Substitutions in a nanobody against a thiamine-binding protein domain-containing protein

The target is a thiamine-binding protein domain-containing protein: MNHKHIINMGIQIVPKSKNLDSYHLVDKAIEVIQKSGVKYVVTPFETVMEGEQKELMEIAQKAQEAVLNAGADEVLVYYRMQIRKTKDVWIMDKIEKYTP

The starting nanobody, numbered sequentially rather than by an antibody scheme, is: QVQLQESGGGLVQAGGSLRLSCTTSGFTISTATLSWFRQAPGEEREFVGEIGAGDRYTRYADSVKGRFTISRDNAKNTFYLQMNSLKTEDTAVYYCARWRNGVNSPNPLGYYDPWGQGTQVTVSS

Backbone model:
Amino acid sequence: MNHKHIINMGIQIVPKSKNLDSYHLVDKAIEVIQKSGVKYVVTPFETVMEGEQKELMEIAQKAQEAVLNAGADEVLVYYRMQIRKTKDVWIMDKIEKYTP
Amino acid sequence: QVQLQESGGGLVQAGGSLRLSCTTSGFTISTATLSWFRQAPGEEREFVGEIGAGDRYTRYADSVKGRFTISRDNAKNTFYLQMNSLKTEDTAVYYCARWRNGVNSPNPLGYYDPWGQGTQVTVSS
């Protein structure tokens, strides 16, 4: 089912490599997300993207492939999604609720 | 040097229309997420609406939904706020702002950089 509403999708990619720096490998995933033009925030554990579900899934797939192509032997990938049946989900609604 | 500048503000009668422009420089407007905010005297800046990069979406605050429309013209490096059916409650300084991907901020307004200088909209009864 392809929802037309805006969702929030978190992605965390944990690369495994005997010889390569994990932060360098994760940067390849962030680069894919950055070049996509999608709205996102980076947290200590994950990158949260905001957009149409089909597009976000395609970006996520490209991000994890970029890490493998950069030399990771294995990736552990965690997806986290918030989807509403008839309403959009906005990052800023969550942030504004807990303003400092 | 990244810059935003609003124009098109002024005095308008209730029920009237006004179009604000935000002229940009120093970045590719088609790949940016751009927002309008407004601030009435003595109040905090409040979200009005947003157009996603590549025209992925438009979003509006409930108070303006159906009356205001955001659009962009990539060739002119300008995005617009078309305001119809104006009410006295819409009186405020209107600001345009760009979403900054990849930043964190202790408050919601810190996710936007840069901001325009603002343009006054006054709706008379």
């Amino acid at each position: 089912m392809n929802h037309k509403h805006i969702i929030n999708m978190g992605i965390q990619i944990v690369p495994k490599s005997k010889n390569l720096d994990s932060y360098h490998l994760v940067d390849k995933a962030i680069e894919v997300i950055q070049k996509s033009g999608v709205k996102y925030v980076v947290t200590p554990f994950e990158t949260v993207m905001e957009g149409e579900q089909k597009e976000l899934m395609e970006i996520a797939q490209k991000a994890q492939e970029a890490v493998l192509n950069a030399g990771a032997d294995e990736v552990l990938v965690y997806y986290r999604m918030q989807i509403r049946k008839t309403k959009d989900v906005w990052i800023m609604d969550k942030i504004e609720k807990y303003t400092p | 040097q990244v810059q935003l500048q609003e124009s098109g503000g002024g005095l308008v009668q209730a029920g009237g229309s006004l179009r604000l422009s935000c002229t940009t420089s120093g970045f590719t407007i088609s790949t940016a997420t751009l927002s309008w905010f407004r601030q009435a005297p003595g109040e905090e800046r409040e979200f009005v609406g947003e157009i996603g990069a590549g025209d992925r979406y438009t979003r509006y605050a409930d108070s303006v939904k159906g009356r205001f429309t955001i659009s962009r013209d990539n060739a002119k490096n300008t995005f617009y706020l078309q305001m119809n059916s104006l009410k006295t409650e819409d009186t405020a300084v209107y600001y345009c702002a760009r979403w900054r991907n990849g930043v964190n901020s202790p408050n919601p307004l810190g996710y936007y950089d840069p901001w325009g200088q603002g343009t006054q909209v006054t709706v008379s009864s």

Every structure and binding effect here is computed, not measured.

The first variant combines G52A in CDR2 with P108Y in CDR3, and it outperforms the starting design in silico. The proline lies against target M92, I95, E96 and T99; the tyrosine keeps M92 and I95 and reaches far enough to hydrogen-bond to target K39. Binder Y57 also gains a hydrogen bond to target E50. Position 52 has no stable contact either way, so the tyrosine is the more visible change, though the effects cannot be separated. This becomes the working design.

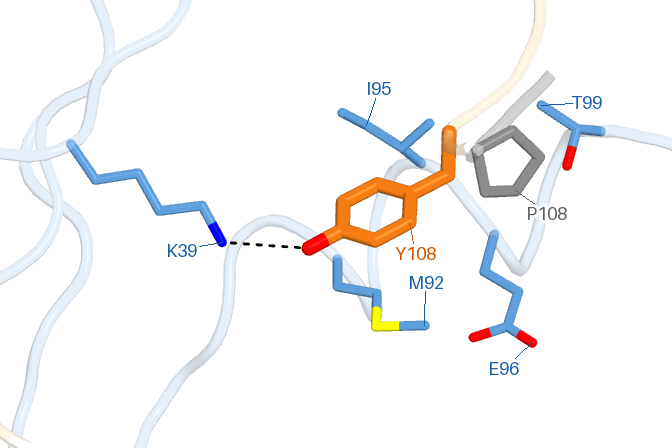
P108Y, with the old side chain gray, the new one orange, and target K39, M92, I95, E96 and T99 blue. Here and below, any dashes link polar atoms that lie close in one sampled model; the discussion ignores those that don't recur across predictions.

With R56K in CDR2, predicted affinity decreases. The arginine forms a salt bridge with target E55, hydrogen-bonds to the S36 backbone and rests against V38, whereas lysine merely lies beside E55. The charge is unchanged, so the site probably depends on the reach and multiple donors of the guanidinium group.

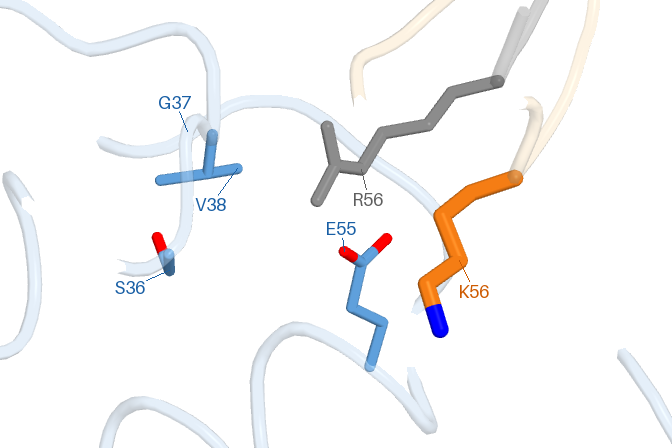
R56K beside target S36, G37, V38 and E55.

Y112D in CDR3 ranks far worse than the working design. The tyrosine only grazes target K39, and the aspartate has no steady partner, so local contacts hardly explain the drop. The pose shifts, however, and binder R59 loses its salt bridge to target D93. The ring may help hold CDR3 in shape.

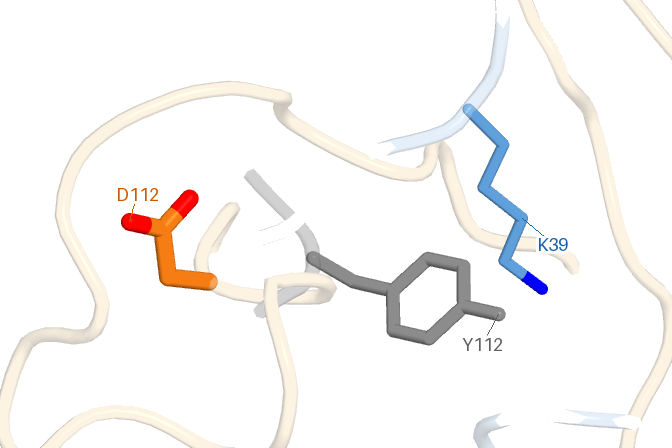
Y112D near target K39.

N104T, also in CDR3, is computed to be unfavorable. Both side chains just brush target V42. Elsewhere, binder F47 and R59 lose target M92, and binder N107 loses target T99, so the cost may come from a rearrangement beyond the substituted site.

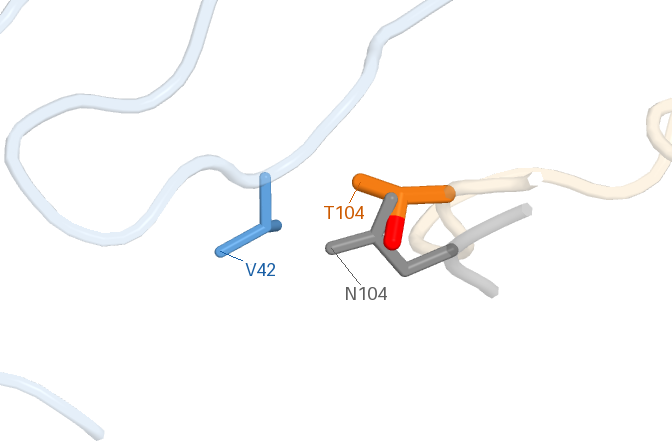
N104T next to target V42.

Pairing R56K with N101G in CDR3 is expected to reduce affinity. Lysine again gives up the salt bridge to target E55 and the bond to S36. Glycine removes the amide that hydrogen-bonds to the target backbone at V38 and Y40, although binder W99 picks up a bond to Y40. Since R56K is unfavorable alone, the glycine's share is unclear.

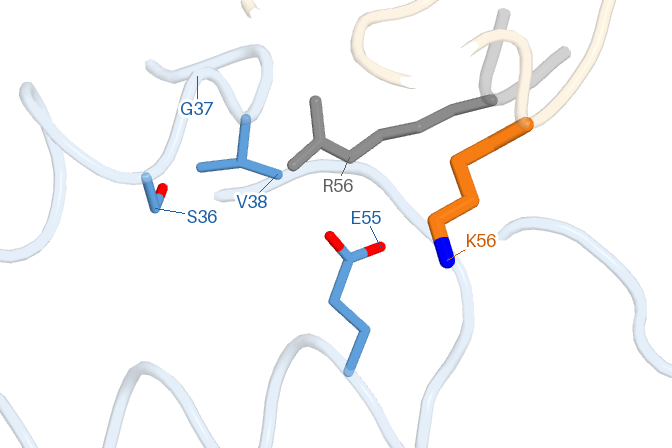
R56K with target S36, G37, V38 and E55 around it.

The CDR2 variant Y57H with R59L underperforms in silico. Histidine keeps target I6 but loses the tyrosine's contact with W90 and its hydrogen bond to target E50. Leucine settles among target I6, E50, D88 and W90 but cannot replace the arginine's salt bridge to D93. The pose shifts, and the new packing apparently fails to repay the lost polar bonds.

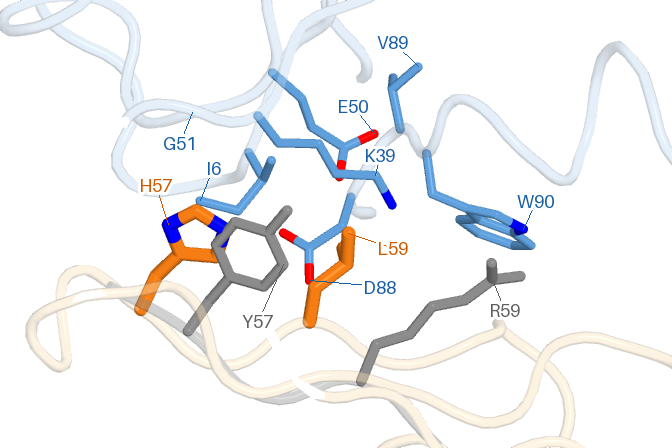
Y57H and R59L among target residues including I6, E50, D88 and W90.

Next come W99Y and N107S in CDR3, and predicted affinity increases. The tryptophan sits against target K39 and V41; the tyrosine keeps K39, trades V41 for M92 and hydrogen-bonds to the Y40 backbone. Serine loosens the contact with target T99, and binder Y108 loses its bond to K39. A hydroxyl-tipped ring plausibly suits this exposed strand backbone, but neither substitution is tested alone. Both enter the working design.

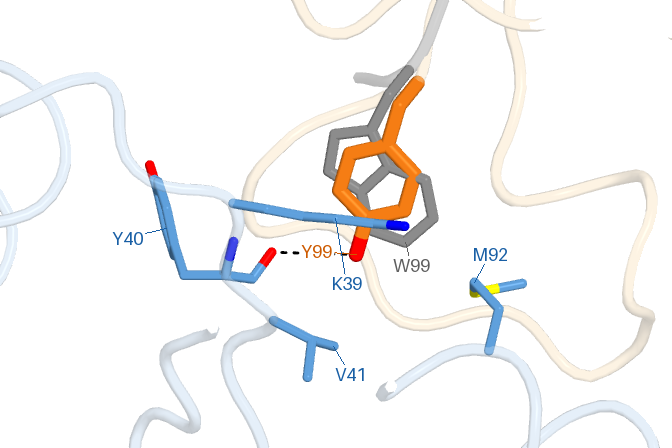
W99Y beside target K39, Y40, V41 and M92.

T33I in CDR1 is computed to be favorable. Threonine scarcely reaches target K39, while isoleucine rests against it, with no other contact changing. The added hydrocarbon probably covers the aliphatic stem of the lysine, whose charged tip pairs with binder E50. The working design takes on I33.

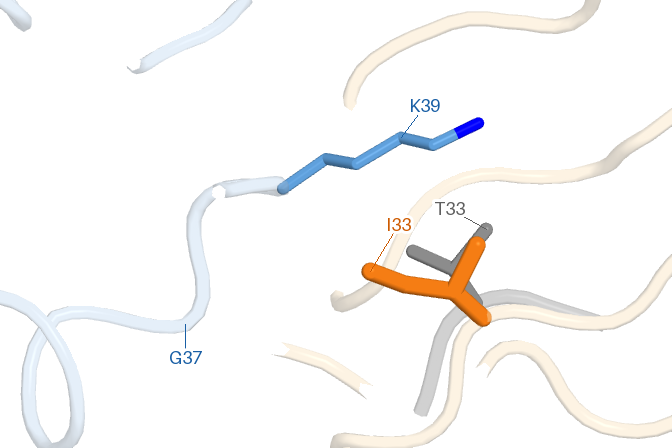
T33I near target G37 and K39.

A variant carrying A53T in CDR2 and Y112I underperforms by a wide margin in silico. Threonine gains a hydrogen bond to the target G37 backbone, but binder R56 loses its own bond there. Y112, which now touches target M92, gives way to an isoleucine with no stable contact, and binder G102 loses its backbone bond to target V42. The missing ring is a reasonable suspect given Y112D, though A53T may contribute.

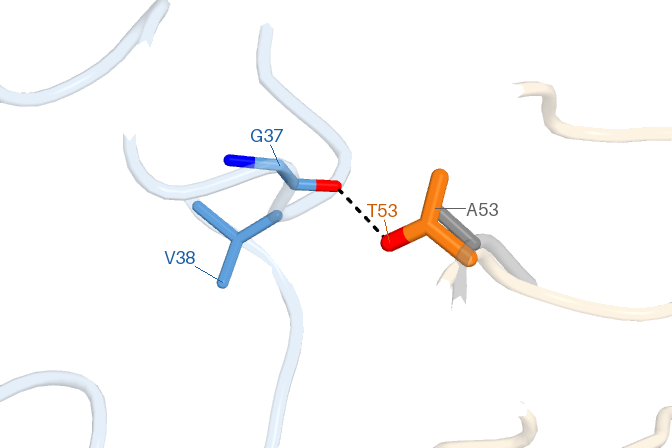
A53T next to target G37 and V38.

R59M with S107L ranks worse. Methionine lies against target W90 and M92 and removes a positive charge near K39, but sacrifices the salt bridge to D93. Leucine at 107 finds no lasting partner, and neighboring binder Y108 loses target M92 and E96. Either substitution could be responsible.

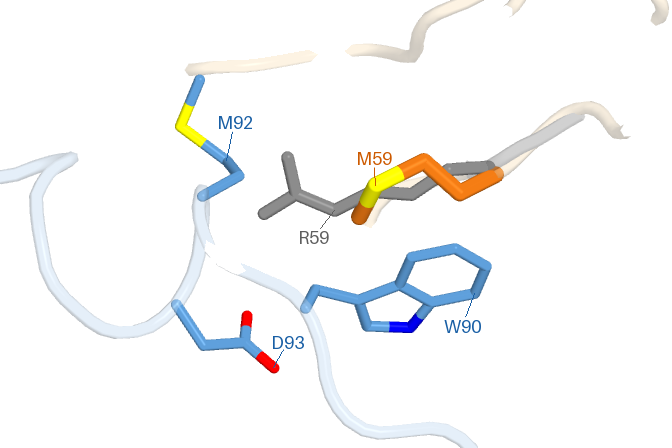
R59M with target W90, M92 and D93.

When G102Y and N104M are made together in CDR3, predicted affinity decreases sharply. The glycine pairs backbone to backbone with target Y40 and V42. Tyrosine leans on Y40 but loses that pairing, probably because a side chain hinders the close approach or the backbone angles it needs. Methionine keeps target V41 and adds T43 without rescuing the variant.

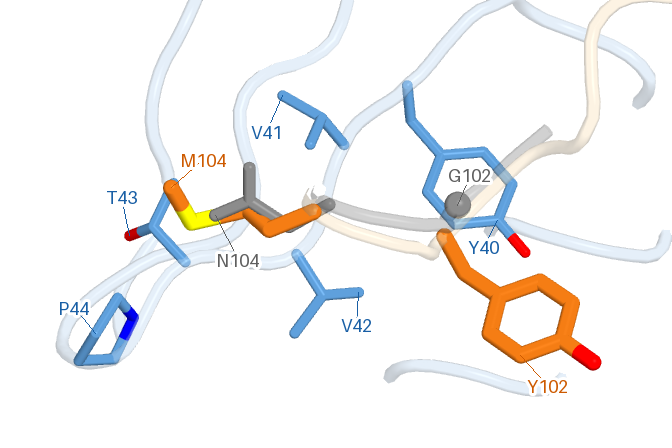
G102Y and N104M along target Y40, V41, V42, T43 and P44.

R59I alone is expected to reduce affinity. Isoleucine retains target W90 but not the salt bridge to D93, and binder Y57 and Y112 lose their packing against target E50 and M92, respectively. Even with the like charge near target K39 gone, a purely hydrophobic side chain seems a poor fit for this charged neighborhood.

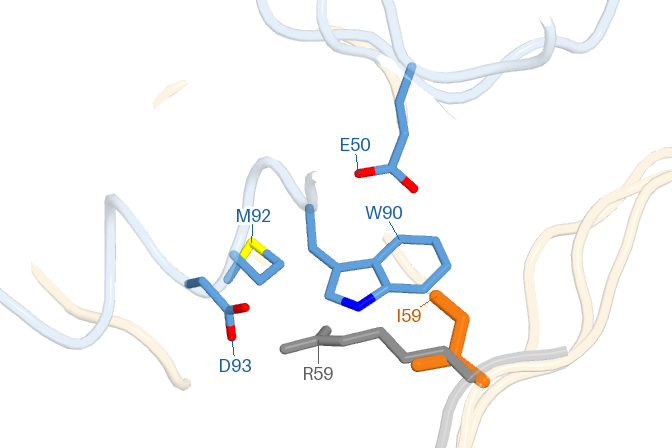
R59I among target E50, W90, M92 and D93.

I33W ranks worse than the working design. Tryptophan keeps target K39, adds V38 and hydrogen-bonds to the G37 backbone. Meanwhile, binder R56 no longer lies against G37 and V38, and binder Y57 loses packing with target E50. The bulky indole appears to gain its contacts at its neighbors' expense.

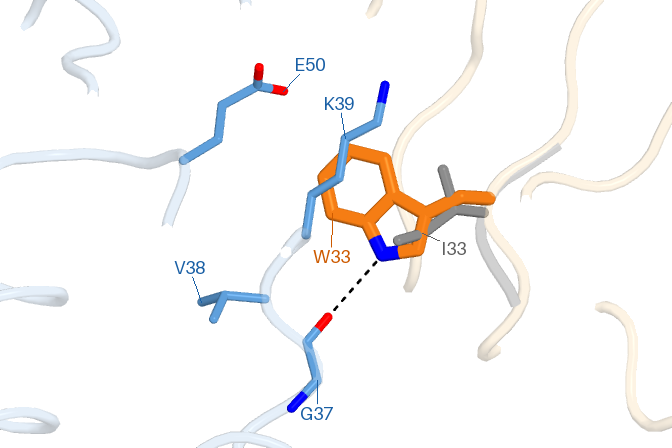
I33W beside target G37, V38, K39 and E50.

The combination of N101L and N104V is computed to be unfavorable. Leucine still touches target Y40 but has no amide to bond with the V38 and Y40 backbone, and valine only skims V41. Binder Y99 also loses its bond to Y40. Leaving these backbone groups without polar partners is the likely cost.

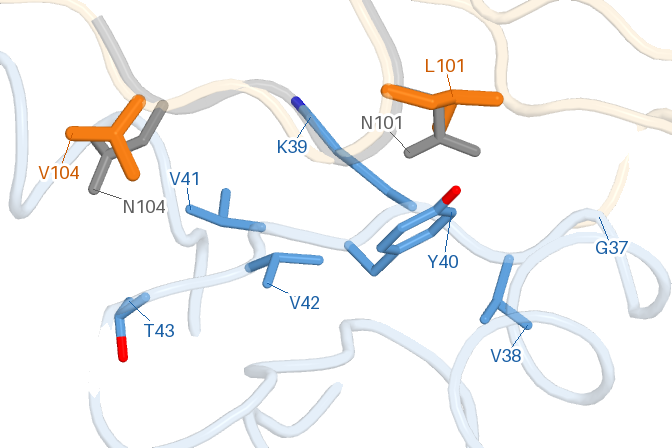
N101L and N104V along the target segment from G37 to T43.

Y99W with Y108A underperforms in silico. Restoring tryptophan regains target V41 but forfeits the hydrogen bond to Y40, and binder G102 loses its pairing with the strand. Alanine keeps only target E96, leaving M92 and I95. Both the strand and helix contacts suffer, so the loss cannot be assigned to one substitution.

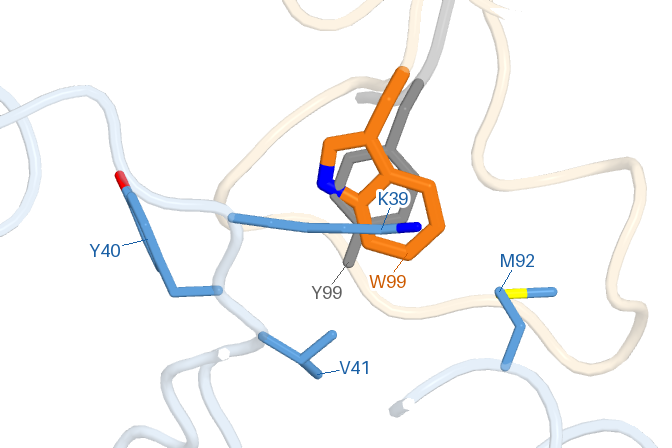
Y99W near target K39, Y40, V41 and M92.

G102T by itself is expected to reduce affinity greatly. The backbone bonds to target Y40 and V42 disappear, leaving glancing contacts with Q34 and Y40. Binder N104, Y108 and Y112 lose target V41, I95 and M92, respectively. This isolates position 102 and suggests that glycine helps seat much of CDR3.

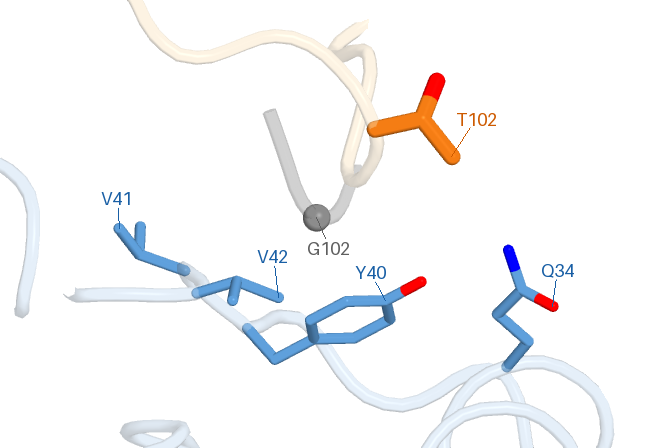
G102T with target Q34, Y40, V41 and V42.

Y111F with Y112T in CDR3 ranks far worse. Phenylalanine preserves the contacts with target M92 and I95, whereas threonine at 112 loses M92. Binder Y99 also lets go of M92 and its bond to the Y40 backbone. This fits a supporting role for Y112, although the hydroxyl at 111 could matter too.

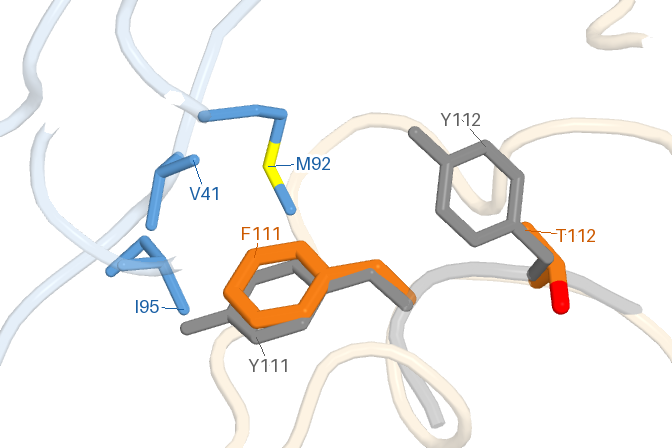
Y111F and Y112T beside target V41, M92 and I95.

With R59N and N101Q, predicted affinity is essentially unchanged. Asparagine loses the salt bridge to target D93, but hydrogen-bonds to W90 and removes the like charge near K39. Glutamine preserves the bonds to the target V38 and Y40 backbone. Both polar replacements seem tolerated, unless their effects cancel, and the working design stays as it is.

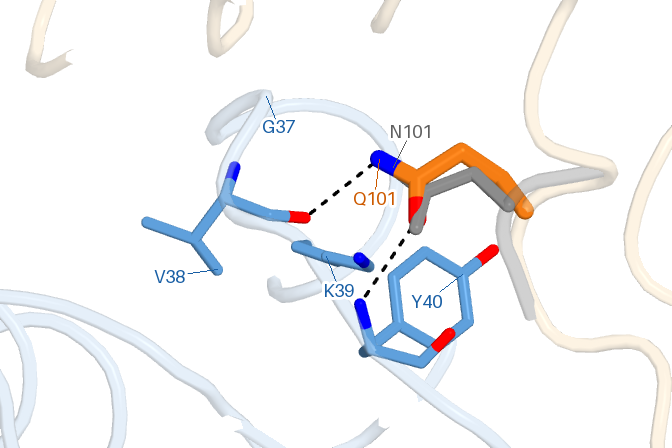
N101Q next to target G37, V38, K39 and Y40.

The best design overall carries T33I, G52A, W99Y, N107S and P108Y. It ranks far better than the start in silico, and its interface is predicted with confidence. Its sequence is: QVQLQESGGGLVQAGGSLRLSCTTSGFTISTAILSWFRQAPGEEREFVGEIAAGDRYTRYADSVKGRFTISRDNAKNTFYLQMNSLKTEDTAVYYCARYRNGVNSPSYLGYYDPWGQGTQVTVSS

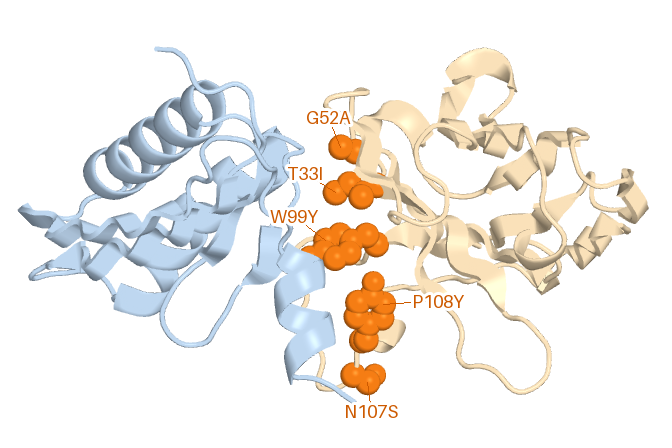
The final complex, with the target pale blue, the binder pale orange and the side chains that differ from the start as orange spheres.

The predictions favor a binder that satisfies the target backbone from V38 to V42. In CDR3, that means glycine at 102 for backbone pairing, an amide at 101 and tyrosine at 99. Binder tyrosines at 108, 111 and 112 cover the hydrophobic helix surface formed by target M92 and I95. Every variant that replaces G102 or Y112 ranks far worse.

Around target K39, the predictions favor a medium-sized hydrophobic residue at binder position 33, alongside the salt bridge from binder E50, which is never varied. In CDR2, they favor arginine at 56 for target E55 and the nearby backbone, tyrosine at 57 for target I6, E50 and W90, and a polar residue at 59 that can bond to target D93 or W90. The changes to avoid are lysine at 56, tryptophan at 33, threonine at 104, and hydrophobic replacements at 59 or 101 that give up polar bonds.